# An antibody Fv against the chaperone SecB

The target was the protein-export chaperone SecB from the PVC group of bacteria. All structures and binding changes described here are computational predictions rather than observations.

Target sequence: MKRSPLQLENYFITALNVTANRDYNPQQGGELKDEGLEIEPYFTPKADSPRSWQVILHIQLQSASGRNVPYYFMVEIVGFFTVSESYPDDKIEWLVRTNATSVLYSTAREILRNTMAQGPFSPLLLPTASFYLPETFKMLEKNEEKG

Starting Fv: VH: QVQLQESGPGLVKPSETLSLTCTVSGGFISTLKKISGWIRQPPGKGLEWIGSIDDSGSAYYNPSLKSRVTISVDTSKNQFSLKMNSMTAADTAVYYCARTRGALPWPDDDHKDFNFHYWGQGTLVTVSS VL: QSALTQPPSVSGAPGQRVAISCTGSSANIGASYFVHWYQQLPRTAPKLLIYGNKYRPSGVPDRFSGSQSGTSASLVITGLQPEDEADYFCQSWDNSLDAVVFGTGTKVTVL

This is the structural model for those sequences.
């Protein structure tokens, strides 16, 4: 095992809501689909410390007419991360946007699952997700070479 | 989706007090520290910061306006307000409320590096008799 | 007079690159306070375009980029589009004024 150049120093749950759907019909499935699942990260570097980052991840599935899921939920998780001094400066933002988000998402998945386990229906499980951003160097290099 | 909406009078007489309220709706209950602010823009001109208030009630004011401005927060109503005394024609402007996305405090950081992520649509306030 | 000075206007043809300067001082940008940028379309509220000198909020196209050096900052728009015609403002904190300061504003015209 090698330590990642991105280290989670601490994290906090700043908001958590889980509500059972009393109109849930288990005979019609109820698997969590991508439609309606909102995942919104926000990335804040520390002033005068460009290798220190606060990452805020908001995950939500709201109630909606015709949405047959056992739970509606929201979680907000904040992580404080550092990037190794040896990691290239020009890749810090990419590392944070892709890897920090994934770390917090996996943590939030377990928090939600454990909370739902106390409820009247089987827990939903957040899907495995990729946080690969479309503005990556691979995408930019391809577009520039076409020009 | 977080939304901000200004409310208050569109016409104020000279020397009177302007009172505006910003109502925050949508989004989620969280403990992230947010900074709420008032910014104005005279017609055809630039943006001027009036002041801001954090969730603990600590207010910061543009020193050029500080003597006649009060900003307050009412967390029970999810609102924050602006009062500006002694209005003159020079105070005619579009008044915006705005708010940061929120963050937890860094250790040893004064958090003066904030940015306004959410904005109301603005309300025109005209000062005339 | 203004703590953050911007050119009053810049212009370019569709597809071209334009740059907007934000000139500050040792009391604001030079004291390592972040520069944030706002876009204001006609008759609308400002919208956060760039924060922390160079970072884009979700939904802002990658043709917008920001940078900071010394006491100044720059917003660059590549691949200029007609919908980019707007006013642009920088923002920072100023230690001498003990205040948030906005730049003087720049109107971008798409020819």

HC and LC mark the antibody's heavy and light chains, each numbered sequentially. Each design was compared with the template, the best design up to that point.

The starting Fv lay across the target's strands. In CDR-H1, HC F28 rested on target H58, Q60 and M74, and HC L32 on target T14, I56 and E76. CDR-H3 placed HC L104 on a largely hydrophobic patch, HC W106 beside target W53 and F80, and HC R101 against target E40 and Y42. The light chain covered target Y42 through A47 and reached the helical residues E93 and R97.

## The strand face and its borders

HC S30A + HC G102N + HC L104H + LC Y55R gave a large predicted loss, with no reliable pose. Alanine could not keep the HC S30 hydrogen bond to target E76, and histidine brought polarity to the patch of target F12, T14, V78 and F80. HC G102 had grazed target I56, while LC Y55 had rested on target P45, W53 and E93. No single edit could be blamed.

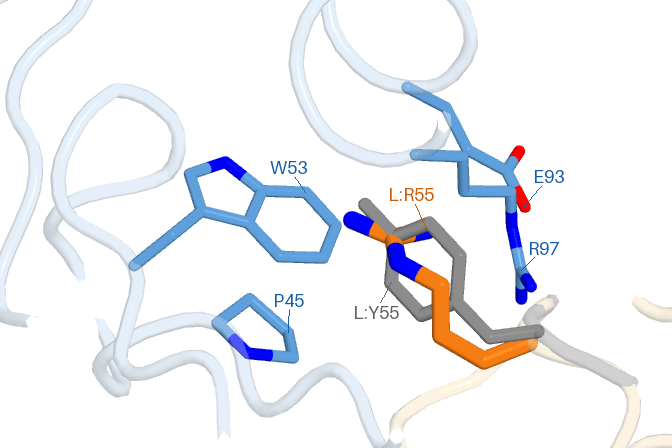
LC Y55R, laid onto the template's pose near target P45, W53, E93 and R97, with the old side chain gray, the new one orange and target residues blue. Each close-up shows one of several predicted models, with close polar atoms joined by dashes; the text follows the consensus of the predictions, so the two can differ.

HC R101Y + HC P105I was predicted to bind worse. Tyrosine gave up the salt bridge to target E40, though it reached target I56 and hydrogen-bonded to target H58. Isoleucine lost the proline's faint contact with target F80. The added contacts may not have offset the missing charge pair or the loss of proline's rigidity.

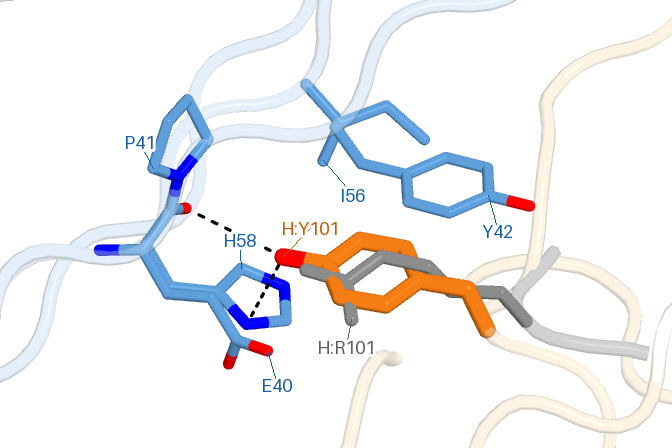
HC R101Y among target E40, Y42, I56 and H58.

HC R101D + LC R56E was predicted to be damaging. Aspartate left target E40 and hydrogen-bonded to target T44, the pose shifted, and HC L32 lost target I56. LC E56 kept its hydrogen bond to target R97, a backbone interaction that needed no particular side chain.

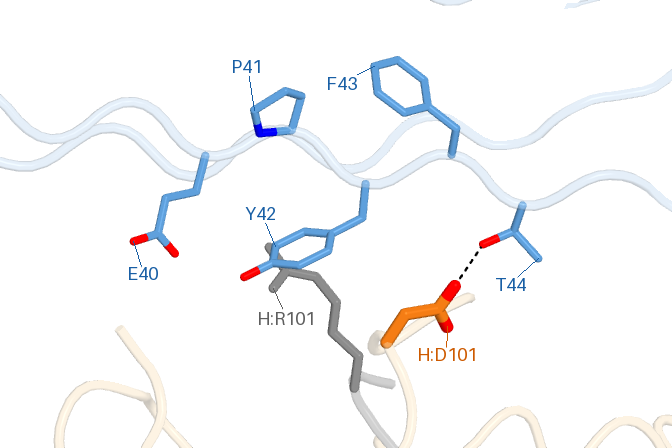
HC R101D near target E40, Y42 and T44.

HC S30T + HC L104F brought a predicted loss. Both new residues kept their predecessors' contacts, but HC L32 slipped off target T14. Extra bulk may have disturbed the fit, although the contacts explained little.

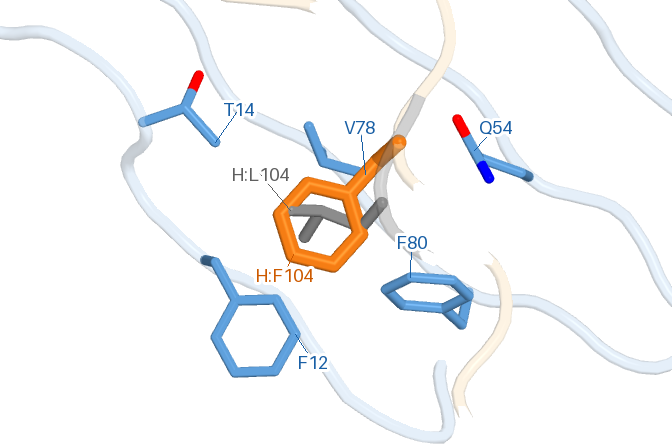
HC L104F against target F12, T14, Q54, V78 and F80.

## The target's P45 region and the loops around it

HC L32R + LC F34H was predicted to bind far worse and yielded no dependable pose. HC L32 had covered target T14, I56 and E76, and LC F34 had lain along target P45, K46 and A47. Both sites probably preferred nonpolar packing, even with an acid available to the arginine.

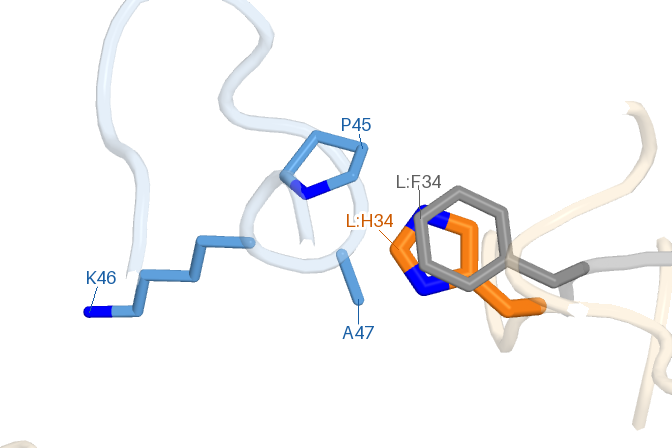
LC F34H beside target P45, K46 and A47.

HC P107S + LC Y55R was predicted to be damaging. Arginine kept the tyrosine's packing partners and added a salt bridge to target E93. However, serine lost the proline's light touch on target K46, LC F34 also left that lysine, and HC R101 parted from target E40. The new charge pair apparently did not compensate.

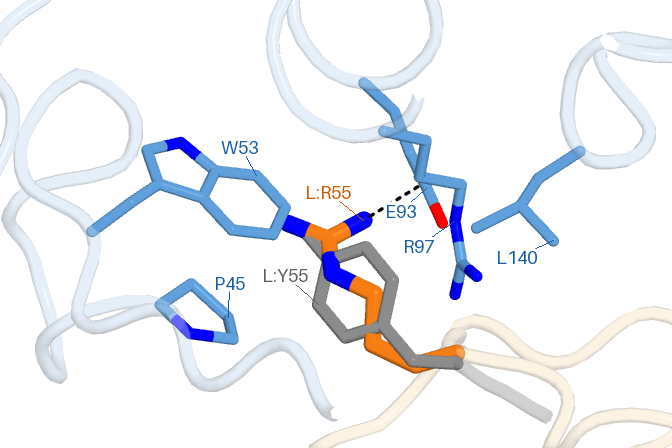
LC Y55R with target P45, W53, E93 and R97.

For HC G102I + HC W106N + HC D113L + LC R56E, the predicted loss was large and the pose unresolved. HC W106 had spanned target K46, S52, W53, Q54 and F80, a surface too broad for asparagine. That was a plausible cause, but isoleucine also added bulk near target I56. HC D113 had only brushed target A47, and LC R56 had bonded through its backbone.

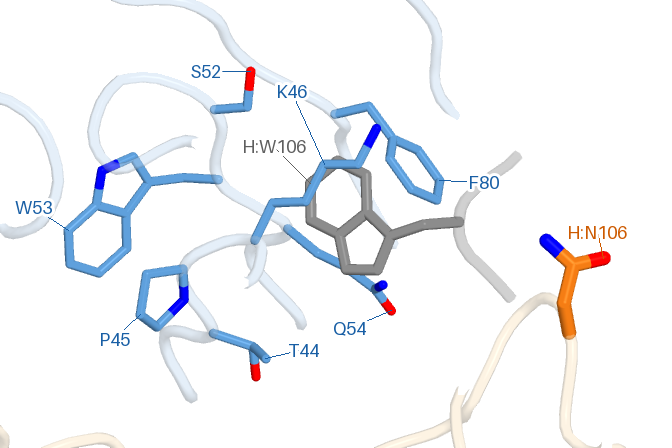
HC W106N, laid onto the template's pose near target K46, S52, W53, Q54 and F80.

## Around target Y42

HC R101E + HC H117Q was predicted to bind worse. Glutamine packed against target Y42, which histidine had hardly reached. Glutamate, however, lost the salt bridge to target E40 and sat close to target E76, suggesting repulsion in an already acidic neighborhood.

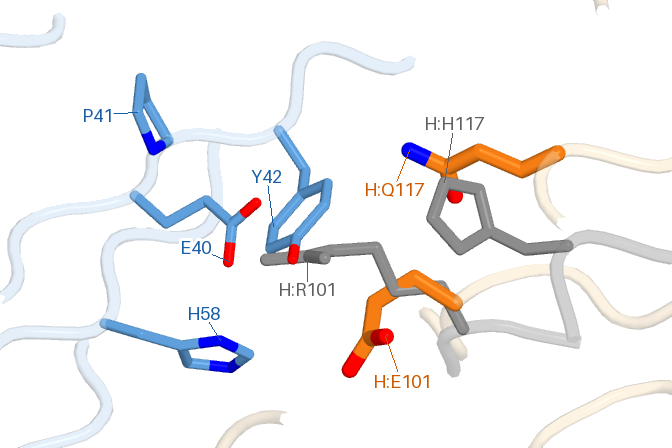
HC R101E and HC H117Q near target E40, Y42 and H58.

HC F28E + HC R101A produced a large predicted loss and no trustworthy pose. A charge replaced the ring that had covered target H58, Q60 and M74, while alanine offered little to target E40 and Y42. Lost packing at either site could have been responsible.

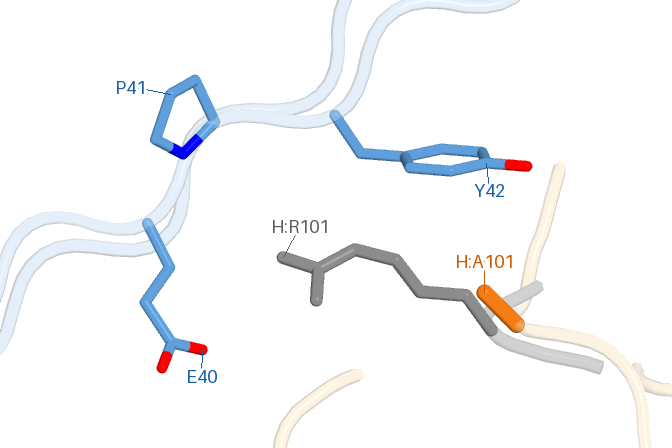
HC R101A beside target E40, P41 and Y42.

HC G102M + LC Y51V was predicted to be severely damaging, again without a settled pose. LC Y51, a framework residue, had packed on target Y42 and F43 and hydrogen-bonded to the latter's backbone. Valine lacked both the reach and the hydroxyl, and methionine may have crowded the space beside target I56.

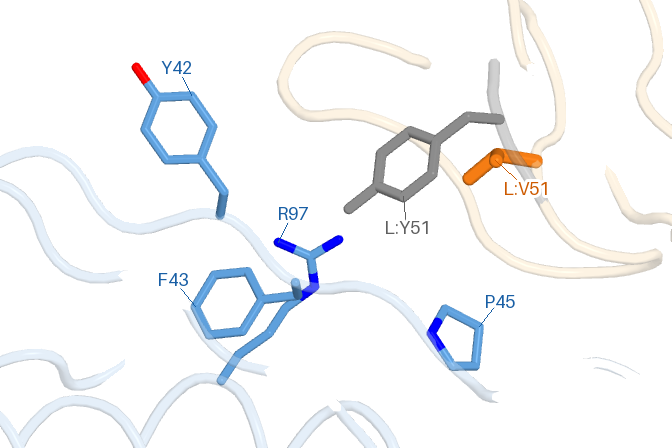
LC Y51V near target Y42, F43, P45 and R97.

HC H117F + LC K54A gave a predicted gain and became the template. Neither new residue touched the target steadily: the histidine's faint contact with target Y42 disappeared, and the lysine had had no steady partner. HC R101 also stopped packing on target E40. The contacts did not account for the gain.

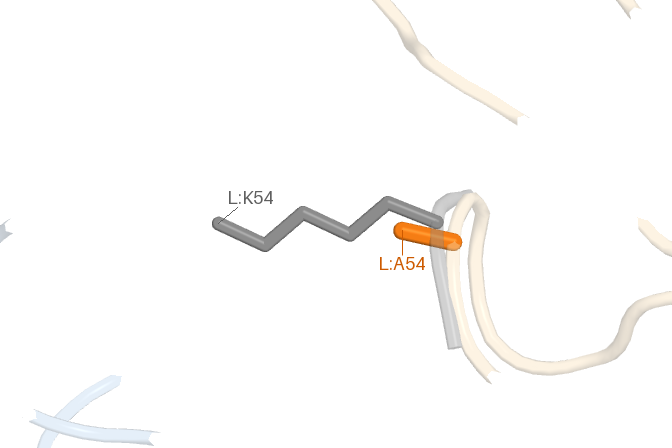
LC K54A, with no target residue close enough to be drawn.

## CDR-H1, CDR-H3 and the light-chain flank

HC F28Y + HC T31Y + HC G102L + LC Y55F was predicted to bind far worse, and no pose was convincing. The swaps at HC 28 and LC 55 only added or removed a hydroxyl. More drastically, a large ring replaced HC T31, which had hydrogen-bonded to the backbone of target T14, and leucine replaced a glycine skimming target Y42 and I56. Crowding was a reasonable, unproven explanation.

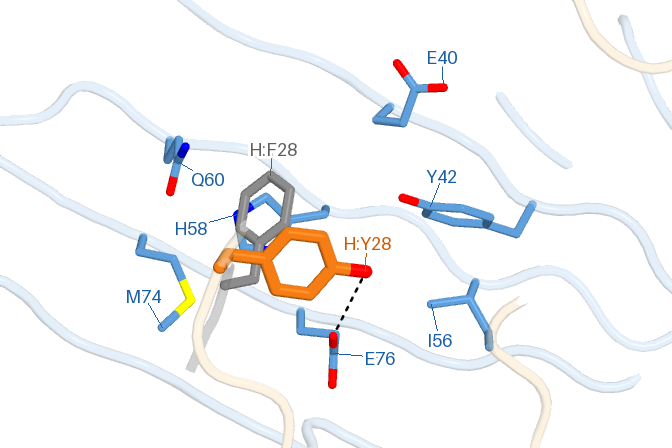
HC F28Y near target H58, Q60, M74 and E76.

HC P105Y + LC Y55N led to a large predicted loss, leaving the pose uncertain. Asparagine probably could not replace the ring lying on target P45, W53 and E93. Exchanging the proline near target F80 may also have reshaped CDR-H3 between HC L104 and HC W106.

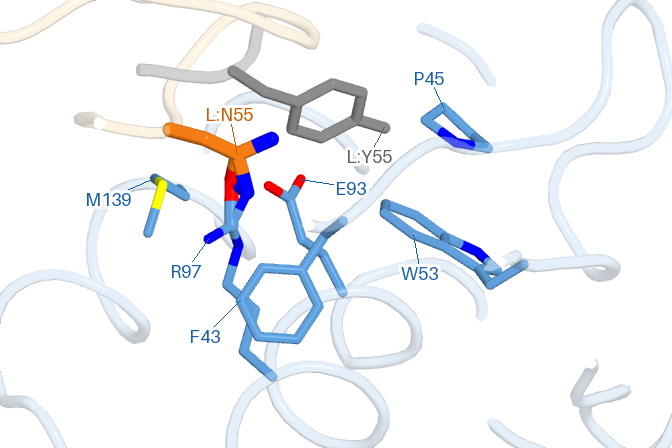
LC Y55N beside target P45, W53, E93 and R97.

HC K33P + HC A103G was predicted to be advantageous and was carried forward. HC 33 still had no steady contact, and glycine, like alanine, only skirted target Q54 and I56. The pose shifted, bringing HC F28 and HC T31 onto target E76, perhaps through altered backbone preferences. The gain came despite HC L104 leaving target T14, HC N115 losing its hydrogen bond to target Y42, and the HC R101 salt bridge breaking, so that bridge was not essential.

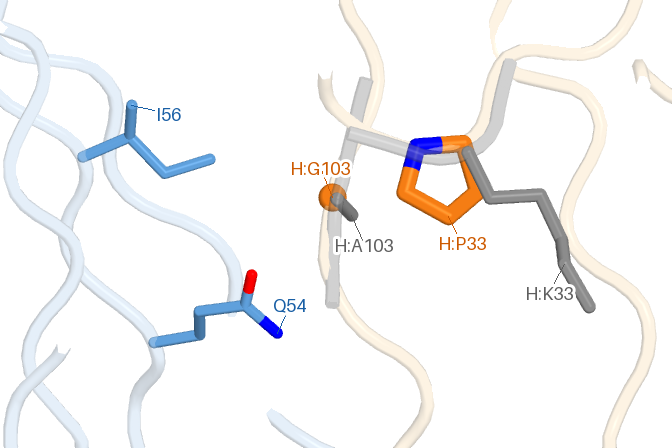
HC A103G and HC K33P, with target Q54 and I56.

HC P33K + HC T100D + HC R101I + HC H111K was predicted to bind better and became the template. Lysine at HC 111 traded the histidine's packing on target A47 for a salt bridge with target D48. Isoleucine kept the contact with target Y42, plausibly sufficient now that arginine had lost its partner. Neither the restored HC K33 nor HC D100 made steady contact. HC L104 regained target T14, HC W106 reached target T44 and HC P107 settled on target F80, while HC D109 left target K46. No edit could be credited alone.

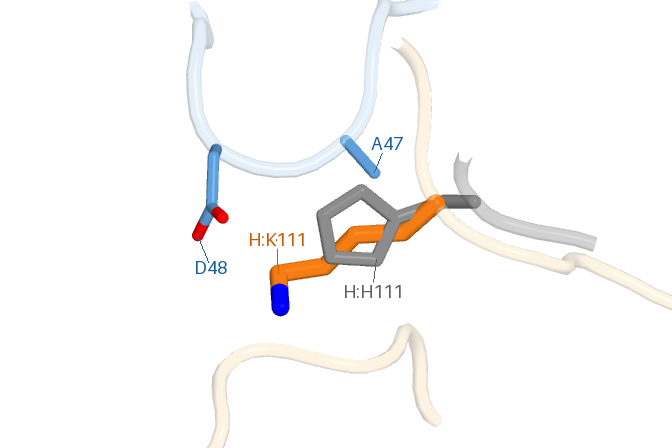
HC H111K beside target A47 and D48.

## What the target favors

The best design retained HC T100D + HC R101I + HC A103G + HC H111K + HC H117F + LC K54A. It was predicted to bind far better than the start, with a confidently modelled interface.

Final Fv: VH: QVQLQESGPGLVKPSETLSLTCTVSGGFISTLKKISGWIRQPPGKGLEWIGSIDDSGSAYYNPSLKSRVTISVDTSKNQFSLKMNSMTAADTAVYYCARDIGGLPWPDDDKKDFNFFYWGQGTLVTVSS VL: QSALTQPPSVSGAPGQRVAISCTGSSANIGASYFVHWYQQLPRTAPKLLIYGNAYRPSGVPDRFSGSQSGTSASLVITGLQPEDEADYFCQSWDNSLDAVVFGTGTKVTVL

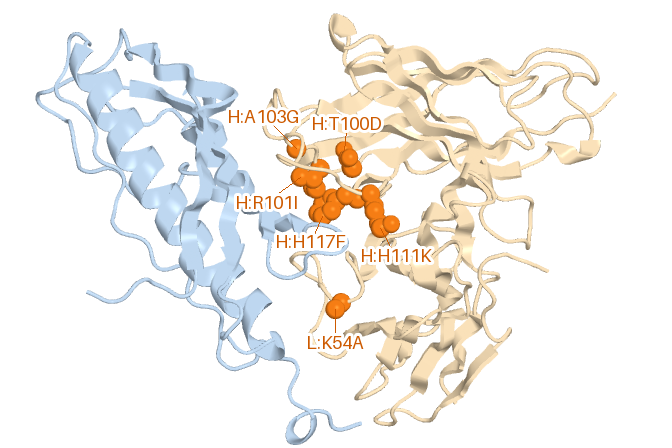
The final complex, with the target pale blue, the binder pale orange and side chains that differ from the start as orange spheres.

The predictions favored a conserved nonpolar core: leucines at HC 32 and HC 104 on the strand face, with aromatic rings at HC 28 over target H58 and M74 and at HC 106 beside target W53 and F80. LC F34, Y51 and Y55 surrounded target P45. Small hydroxyl side chains at HC 30 and HC 31 suited target E76, and isoleucine at HC 101 served target Y42. At the loop, complementary charges paired HC K111 with target D48 and HC D108 with target K46.

The predictions argued against shrinking the aromatic contacts, putting polar or charged groups in the core, placing an acid at HC 101, enlarging HC G102, or replacing the prolines at HC 105 and HC 107. Because edits always came in combination, each of these preferences remains an inference.